Scientist: What is the starting design, and how does it sit on its target?

Colleague: It is a 124-residue nanobody with no reliably predicted placement. The target is a Cdc6 C-terminal domain-containing protein from Halobacteria, possibly just one domain of it. All structures and outcomes here are computed, so experiments could tell a different story.

Scientist: I'll number each chain sequentially, without an antibody scheme.

The target is: MQDELESLPTQSQLTLFSLLQLEAEGKTPCKRSDIYERYQLVANLIDTDIVSNRTIHDRISQLRLKGFIKHDERNDGIHGGSYYLYSLDIRQEIVENALQQSNARVSDLFEA

The starting binder is: QVQLQESGGGLVQAGGSLRLSCATSTHTLSGYSMAWFRQAPGKEREFVAVLFGRYRVADYANSVKNRFTISRDNAKNTVYLQMNSLKPEDTAVYYCAAQANNFNPNKPETYDNWGQGTQVTVSS

This is the structural model for those sequences.
């Protein structure tokens, strides 16, 4: 689990970190757009490329298949359609430890 | 027991700047979520800014975004609030607060440790 997290591509790690932050704040379950909004701030903070919303959507799908995040389907009735809310599917401490020990850019998100 | 002390408050004209400090001599602030709240007369304490424990990421109340910056100097065991483009509605007593986790950062109830407050007054 921790080894798999540490080997994720940097942009997937930033996506996971963004959800980690939202969950630590008590703001999950949350929409994909909330994750993308936080991702943009996080990517800017460490001066890395900001990939498209579609790319982050694909990263979220991959993270879900690996069991790191989960979604809950919601329905706003006839007019609203279906959408997903996201949260971590592993303990926050595992994510924090793995990301803190990853590449230098991602570890720079953590207090020294 | 973390003991927090704010400083740097004062009187400033609208559009001016102030830098508040929050320090402790009794504990390392590393790992704590550090926040600023403010309270105007007759109002509830309101969230201003937080620097999350373990992370270099901050969050702000909408009313202060892009004007205020929270930061930390671990060597000095001090947290700062840089306040730019000050407005009369920023007038309040500003409180520094600390909690050992990151939960509900905009709720004063989650913070175990508080300073005594420092007055900021912004004249028009």
């Amino acid at each position: 689990m921790q080894d798999e997290l540490e080997s994720l591509p940097t942009q997937s790690q930033l996506t996971l970190f963004s959800l980690l932050q939202l969950e630590a704040e008590g703001k999950t379950p949350c929409k994909r757009s909330d994750i993308y909004e936080r991702y943009q701030l996080v990517a800017n903070l460490i001066d890395t490329d900001i990939v498209s919303n579609r790319t982050i959507h694909d990263r979220i799908s991959q993270l879900r298949l690996k069991g790191f995040i989960k979604h809950d389907e919601r329905n706003d009735g006839i007019h609203g359609g279906s959408y997903y809310l996201y949260s971590l599917d592993i303990r926050q401490e595992i994510v924090e430890n793995a990301l803190q020990q990853s590449n230098a850019r991602v570890s720079d998100l953590f207090e020294a | 027991q973390v003991q927090l002390q704010e400083s740097g408050g004062g009187l400033v004209q609208a559009g001016g700047s102030l830098r508040l400090s929050c320090a402790t001599s009794t504990h390392t602030l590393s790992g704590y979520s550090m926040a600023w709240f403010r309270q105007a007369p007759g109002k509830e304490r309101e969230f201003v800014a937080v620097l999350f424990g373990r992370y270099r990421v901050a969050d702000y109340a909408n009313s202060v975004k892009n004007r205020f910056t929270i930061s930390r100097d671990n060597a000095k065991n001090t947290v700062y609030l840089q306040m730019n483009s000050l407005k009369p509605e920023d007038t309040a007593v500003y409180y520094c607060a600390a909690q050992a986790n990151n939960f509900n950062p905009n709720k004063p109830e989650t913070y175990d440790n508080w300073g005594q407050g420092t007055q900021v007054t912004v004249s028009s």

What happens in round 1, with D59I in CDR2 and F103V in CDR3?

Colleague: The pair is predicted to be damaging. It removes a negative charge and shrinks an aromatic side chain, but neither design has a dependable pose, so contacts cannot explain why.

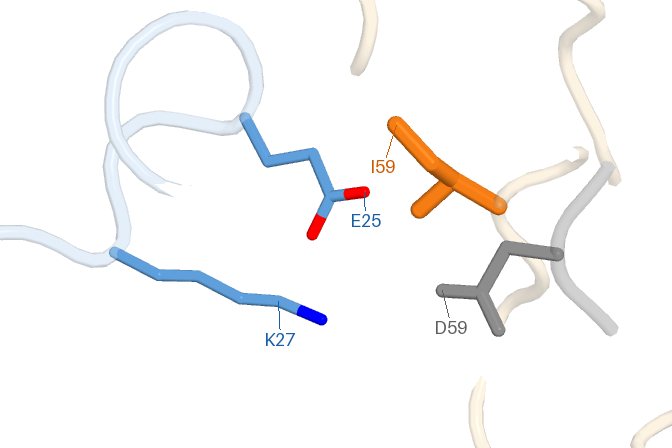
D59I with target Glu25 and Lys27, showing the old side chain in gray, the new one in orange and target residues in blue. Dashes in these pictures mark polar contacts in a single prediction; the description keeps to bonds found in a majority of the models.

Scientist: Round 2 tries Y55R and R56N in CDR2, plus P105N in CDR3.

Colleague: That is inferior by the score. The positive charge moves along one position, and an aromatic ring and a rigid proline go. Placement remains uncertain, so the starting design is still our baseline, the best so far.

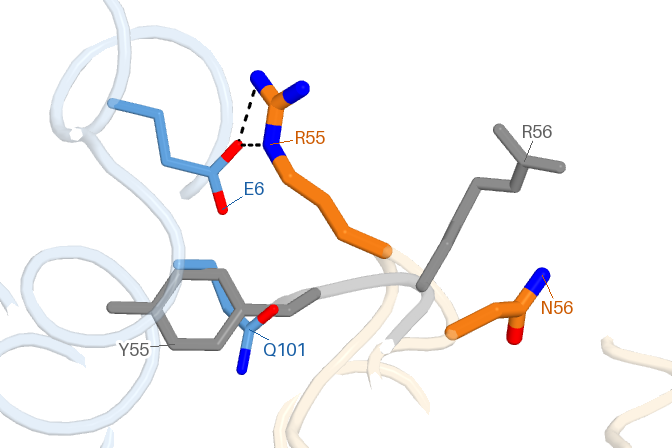
Y55R and R56N with target Glu6 and Gln101, the old binder laid onto the new pose.

Scientist: How about F52L, R54E and D59E, all in CDR2, for round 3?

Colleague: Together they are predicted to be damaging. The loop becomes more acidic and loses a ring, but there is still no trustworthy interface to interpret.

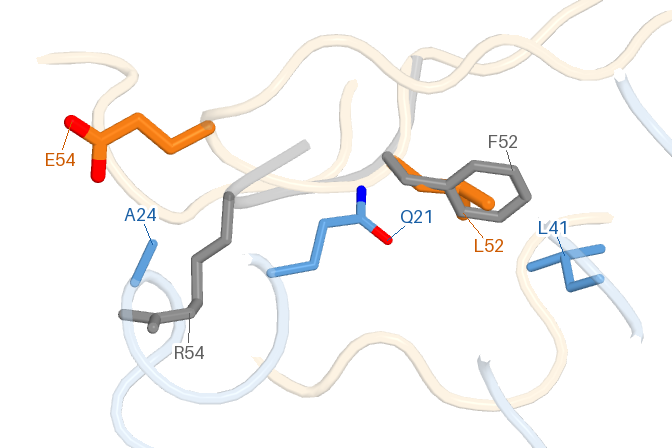
F52L and R54E with target Gln21, Ala24 and Leu41, the old binder laid onto the new pose.

Scientist: Round 4 puts N102W and P105V into CDR3.

Colleague: The variant is inferior by the score. Adding hydrophobic bulk and removing the proline leaves the pose unresolved.

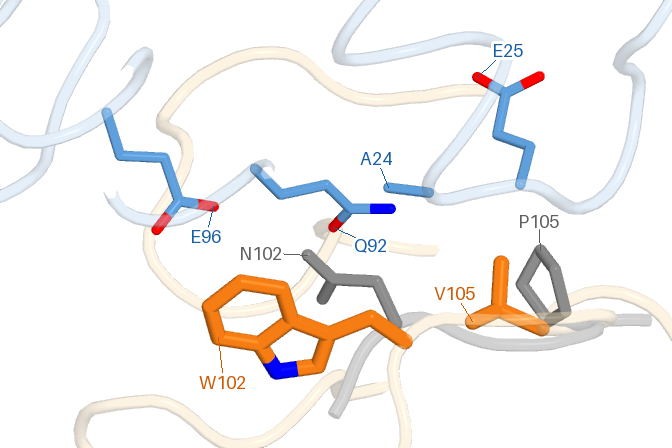
N102W and P105V with target Ala24, Glu25, Gln92 and Glu96.

Scientist: And round 5, G31S in CDR1 with F52L?

Colleague: This is predicted to be highly advantageous and becomes the baseline. A credible pose appears, with binder Leu52 against target Ala24 and Glu25 on a helix. Binder Ser31 makes no consistent contact. Leucine may fit where phenylalanine was too bulky, and serine may steady CDR1, but their shares are unknown. F52L was also in round 3, so it does not guarantee a gain.

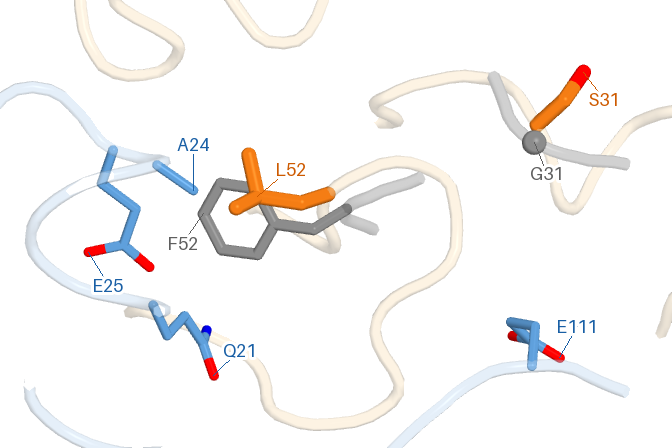
F52L and G31S with target Gln21, Ala24, Glu25 and Glu111.

Scientist: From that baseline, round 6 makes Y55L and, in CDR3, N106E.

Colleague: It is far inferior by the score, and the pose becomes unreliable. Binder Tyr55 in the baseline rests against target Phe17, Leu20, Gln21 and Phe110 and hydrogen-bonds to Glu96. Leucine has neither the broad ring nor the hydroxyl. Binder Asn106 only grazes target Lys27, so I suspect the tyrosine's loss matters more.

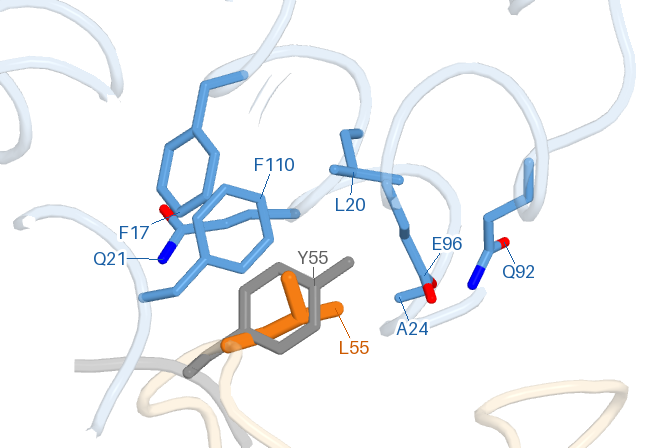
Y55L with target Phe17, Leu20, Gln21, Glu96 and Phe110.

Scientist: What do L52V and R56Y do in round 7?

Colleague: They are predicted to be severely damaging, leaving no clear placement. Binder Arg56 lies along target residues Asp108 to Glu111, forming a salt bridge with Asp108, a hydrogen bond to its backbone, and a backbone-to-backbone bond with Leu109. Tyrosine cannot supply the charge. The shorter valine at binder position 52 may also struggle to reach target Ala24 and Glu25.

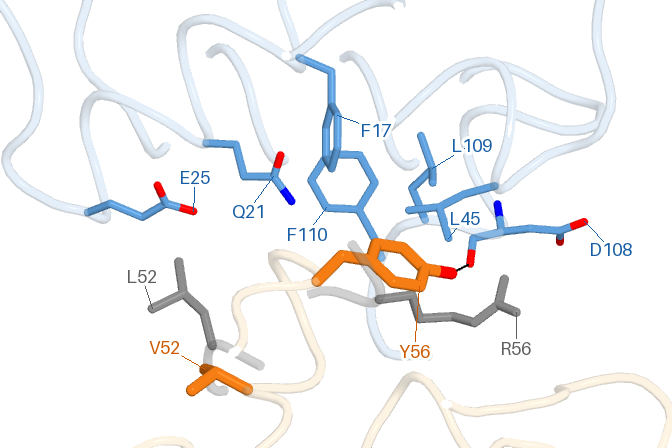
R56Y and L52V with target Gln21, Glu25, Asp108, Leu109 and Phe110.

Scientist: Round 8 pairs R56M with D59K.

Colleague: By the score it is greatly inferior, with no dependable pose. Methionine is long and flexible but cannot form the salt bridge to target Asp108. Binder Asp59 sits close to the like-charged target Glu25, yet forms salt bridges with target Lys27 and Arg38. Lysine would turn those two attractions into repulsions, so either mutation could be responsible.

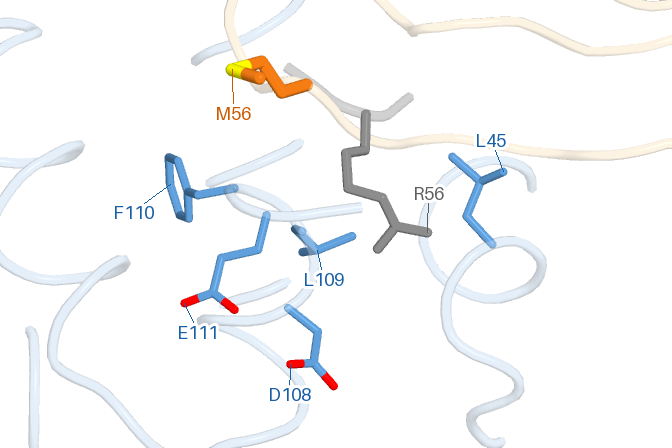
R56M with target Leu45, Asp108, Leu109, Phe110 and Glu111.

Scientist: Round 9 brings S30A in CDR1 and N106D.

Colleague: These are predicted to be advantageous, and both carry forward. Binder Ala30 touches target Glu111 just as serine did, while binder Asp106 turns a glancing contact with target Lys27 into a salt bridge. That charge pairing is a plausible reason, though it isn't tested alone. Nearby, binder Leu52 shifts from target Ala24 to Gln21, binder Tyr55 reaches Ala24, binder Phe103 meets Gly26, and binder Asp59 stops pressing on Glu25.

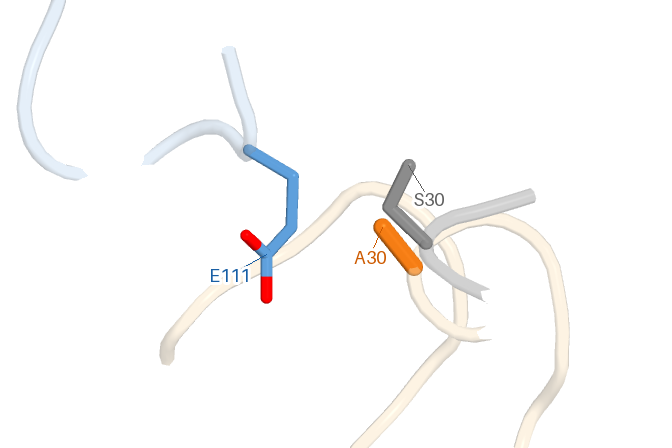
S30A with target Glu111.

Scientist: What about A30S, L52I and, in CDR3, F103K for round 10?

Colleague: The trio is inferior by the score. Binder Ser30 keeps the contact with target Glu111, and binder Ile52 holds Glu25 while trading Gln21 for Ala24. Binder Phe103 lay against target Gly26, whereas lysine just brushes Ala24. Despite a few new contacts elsewhere, binder Asn104 also loses its backbone hydrogen bond to target Glu25.

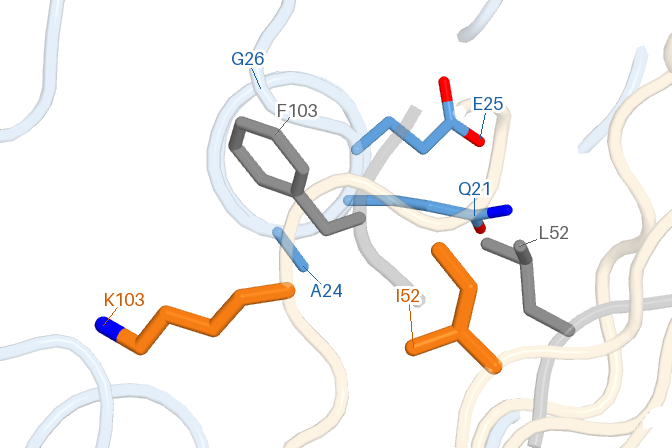
L52I and F103K with target Gln21, Ala24, Glu25 and Gly26.

Scientist: Round 11 makes only A30S and F103K.

Colleague: This too is predicted to be damaging, so the drop does not require L52I. The contact with target Gly26 and binder Asn104's backbone bond vanish again, and binder Arg54 loses a salt bridge with target Glu96. The ring at binder position 103 may help seat CDR3 against the target loop, although A30S could contribute to the drop.

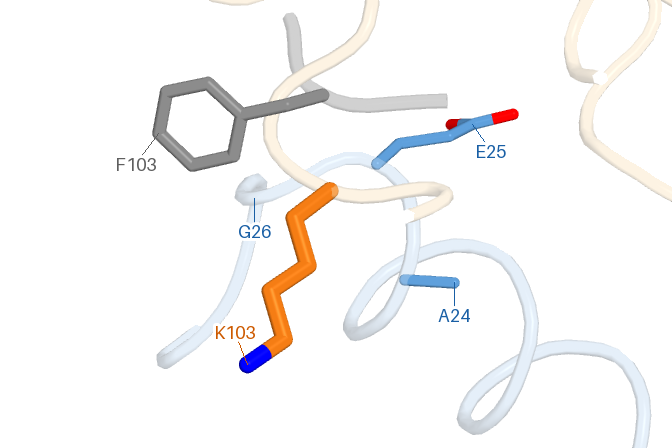
F103K with target Ala24, Glu25 and Gly26.

Scientist: How does round 12 go, with R56I and N102D?

Colleague: It is far inferior by the score, and confidence in the pose disappears. Short, branched isoleucine cannot reproduce binder Arg56's side-chain hydrogen bonding or its reach along target Leu109, Phe110 and Glu111. Binder Asn102 hardly meets target Ala24 and Glu25, but aspartate there would put a negative charge near Glu25.

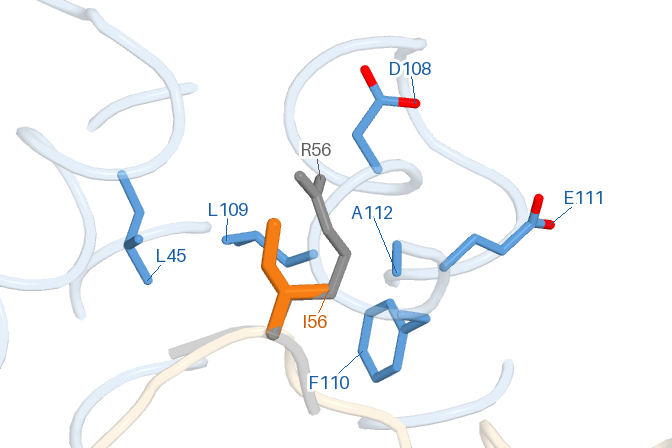
R56I with target Asp108, Leu109, Phe110 and Glu111.

Scientist: Round 13 introduces A30R and L52K.

Colleague: The prediction is that they are very damaging, with no settled pose. Binder Ala30 touches target Glu111 and binder Leu52 touches target Gln21 and Glu25, so positive charges might look attractive. Perhaps these spots need compact packing that long, charged side chains cannot provide.

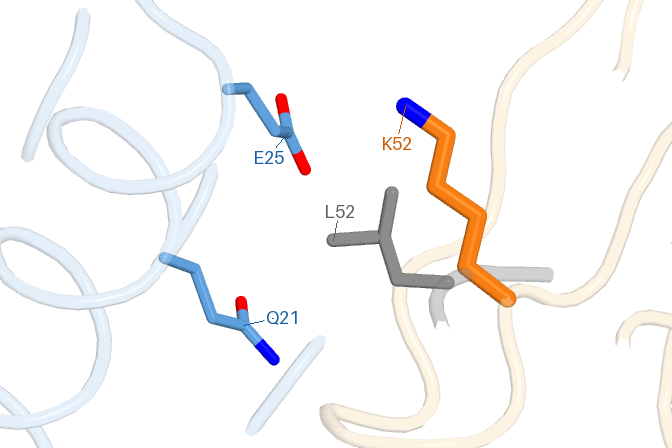
L52K with target Gln21 and Glu25.

Scientist: And L52I, R54G and N102R in round 14?

Colleague: The combination is superior by the score and becomes the baseline. Binder Ile52 keeps leucine's contacts with target Gln21 and Glu25. Binder Gly54 gives up arginine's salt bridge with target Glu96 but retains the backbone hydrogen bond to Glu111. Binder Arg102, where asparagine made only faint contact, now lies against target Ala24 and takes over the bridge to Glu96.

Scientist: So the same acid gets a partner from a different loop?

Colleague: Yes, and that may let CDR2 settle while securing CDR3, though no mutation can be credited alone. Binder Val57 trades packing on target Gln21 for Leu41, while binder Tyr55 and Asp59 add packing on target Glu96 and Arg38, respectively.

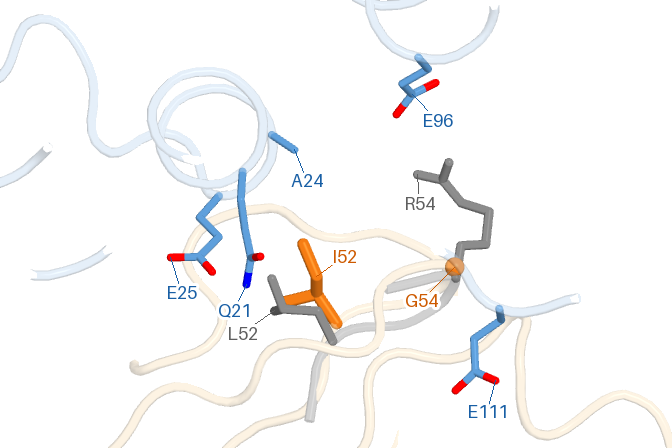
L52I and R54G with target Gln21, Ala24, Glu25, Glu96 and Glu111.

Scientist: Round 15 changes CDR3 with Q99K and A100T.

Colleague: That is predicted to be advantageous, and both mutations join the baseline. Neither position contacts the target consistently before or after, and binder Tyr55 even loses some packing on target Ala24 and Glu96. The contacts don't explain the gain; an effect on loop shape or overall charge is only a guess.

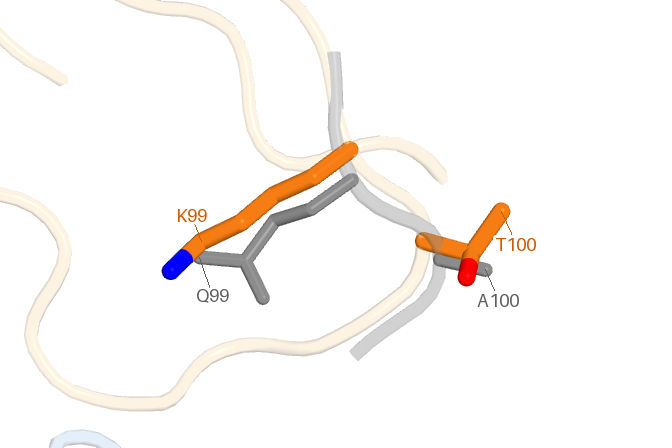
Q99K and A100T, with no target residue close enough to be drawn.

Scientist: What comes of Y55D, A58V and F103M in round 16?

Colleague: They are predicted to be heavily damaging, and the placement turns uncertain. Aspartate in place of binder Tyr55 puts a small, charged group by target Phe17, Leu20 and Phe110, where it could also repel Glu96. That seems the likeliest cause, since in the baseline binder Ala58 only skims target Leu41, and binder Phe103 now only skims target Ala24, Glu25 and Gly26.

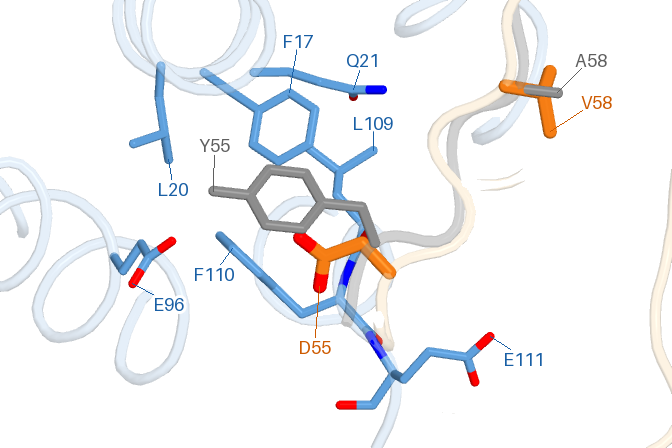
Y55D and A58V with target Phe17, Leu20, Gln21, Glu96 and Phe110, the variant laid onto the earlier design's pose.

Scientist: Round 17 tries Y55V with R56K.

Colleague: It is much inferior by the score, although a pose survives. Binder Val55 still touches target Phe17 and Phe110 but loses Leu20, Gln21 and the hydrogen bond to Glu96. Binder Lys56 preserves arginine's salt bridge and backbone bonds, yet no longer packs against target Leu109 or Phe110. Binder Val57 also loses its hydrogen bond to target Gln21 and its contact with Leu41. Keeping hydrophobicity and charge seems insufficient without the original shapes.

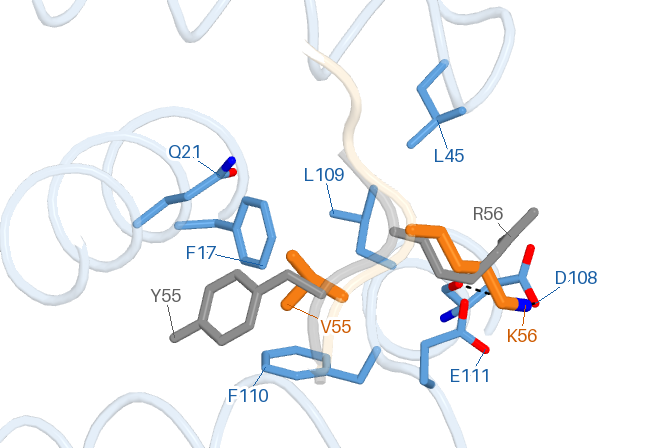
R56K and Y55V with target Phe17, Gln21, Asp108, Leu109 and Phe110.

Scientist: And R102F with N104S in round 18?

Colleague: That pair is predicted to be strongly damaging, with no reliable pose. Phenylalanine cannot replace binder Arg102's salt bridge to target Glu96. Binder Asn104 bonds to target Glu25 through its backbone, which serine could do in principle, though it might reshape the loop.

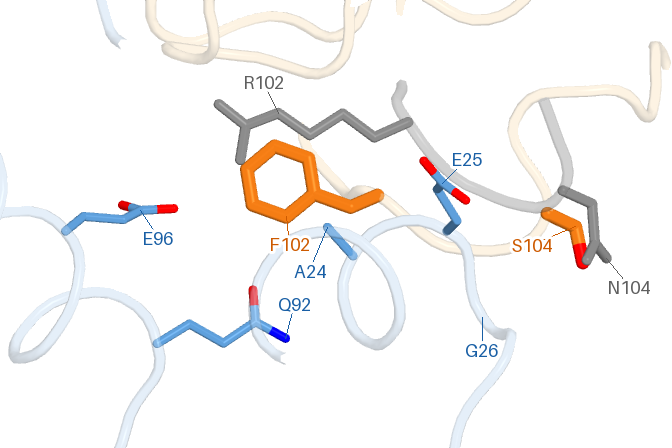
R102F and N104S with target Ala24, Glu25, Gly26, Gln92 and Glu96.

Scientist: Which design comes out best overall?

Colleague: The round 15 design, which is far superior to the start by the score and has a confidently predicted interface. It carries S30A, G31S, F52I, R54G, Q99K, A100T, N102R and N106D.

Its sequence is: QVQLQESGGGLVQAGGSLRLSCATSTHTLASYSMAWFRQAPGKEREFVAVLIGGYRVADYANSVKNRFTISRDNAKNTVYLQMNSLKPEDTAVYYCAAKTNRFNPDKPETYDNWGQGTQVTVSS

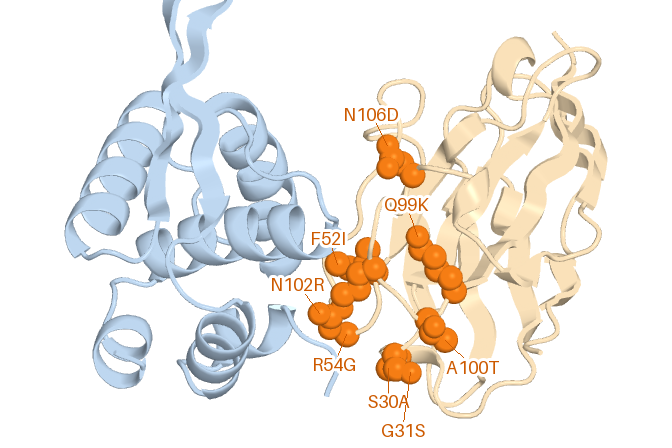
The whole final complex, with the target in pale blue, the binder in pale orange and side chains that differ from the start as orange spheres.

Scientist: So what does this target want from a binder?

Colleague: The predictions favor an interface centred on CDR2. Binder Tyr55 provides a ring for target Phe17, Leu20 and Phe110 and a hydroxyl for Glu96. Binder Arg56 provides charge for target Asp108 and reach along Leu109 to Glu111. Binder Val57 covers target Phe17, Leu41, Val42 and Leu45, while leucine or isoleucine suits binder position 52, beside target Gln21 and Glu25.

Around that core, they favor matched charges: binder Arg102 with target Glu96, binder Asp59 with target Arg38, and binder Asp106 with target Lys27. Target Glu111 is held by the binder's Ala30, Gly54 backbone, and framework residues Arg72 and Asn74. The binder's Asn104 backbone and Pro105 meet target Glu25.

They disfavor replacing binder Tyr55 or Arg56, putting long, positive side chains at binder positions 30 and 52, placing lysine at 59 or 103, and losing the positive charge at 102. Since every round changes several residues together, each of these preferences remains an inference.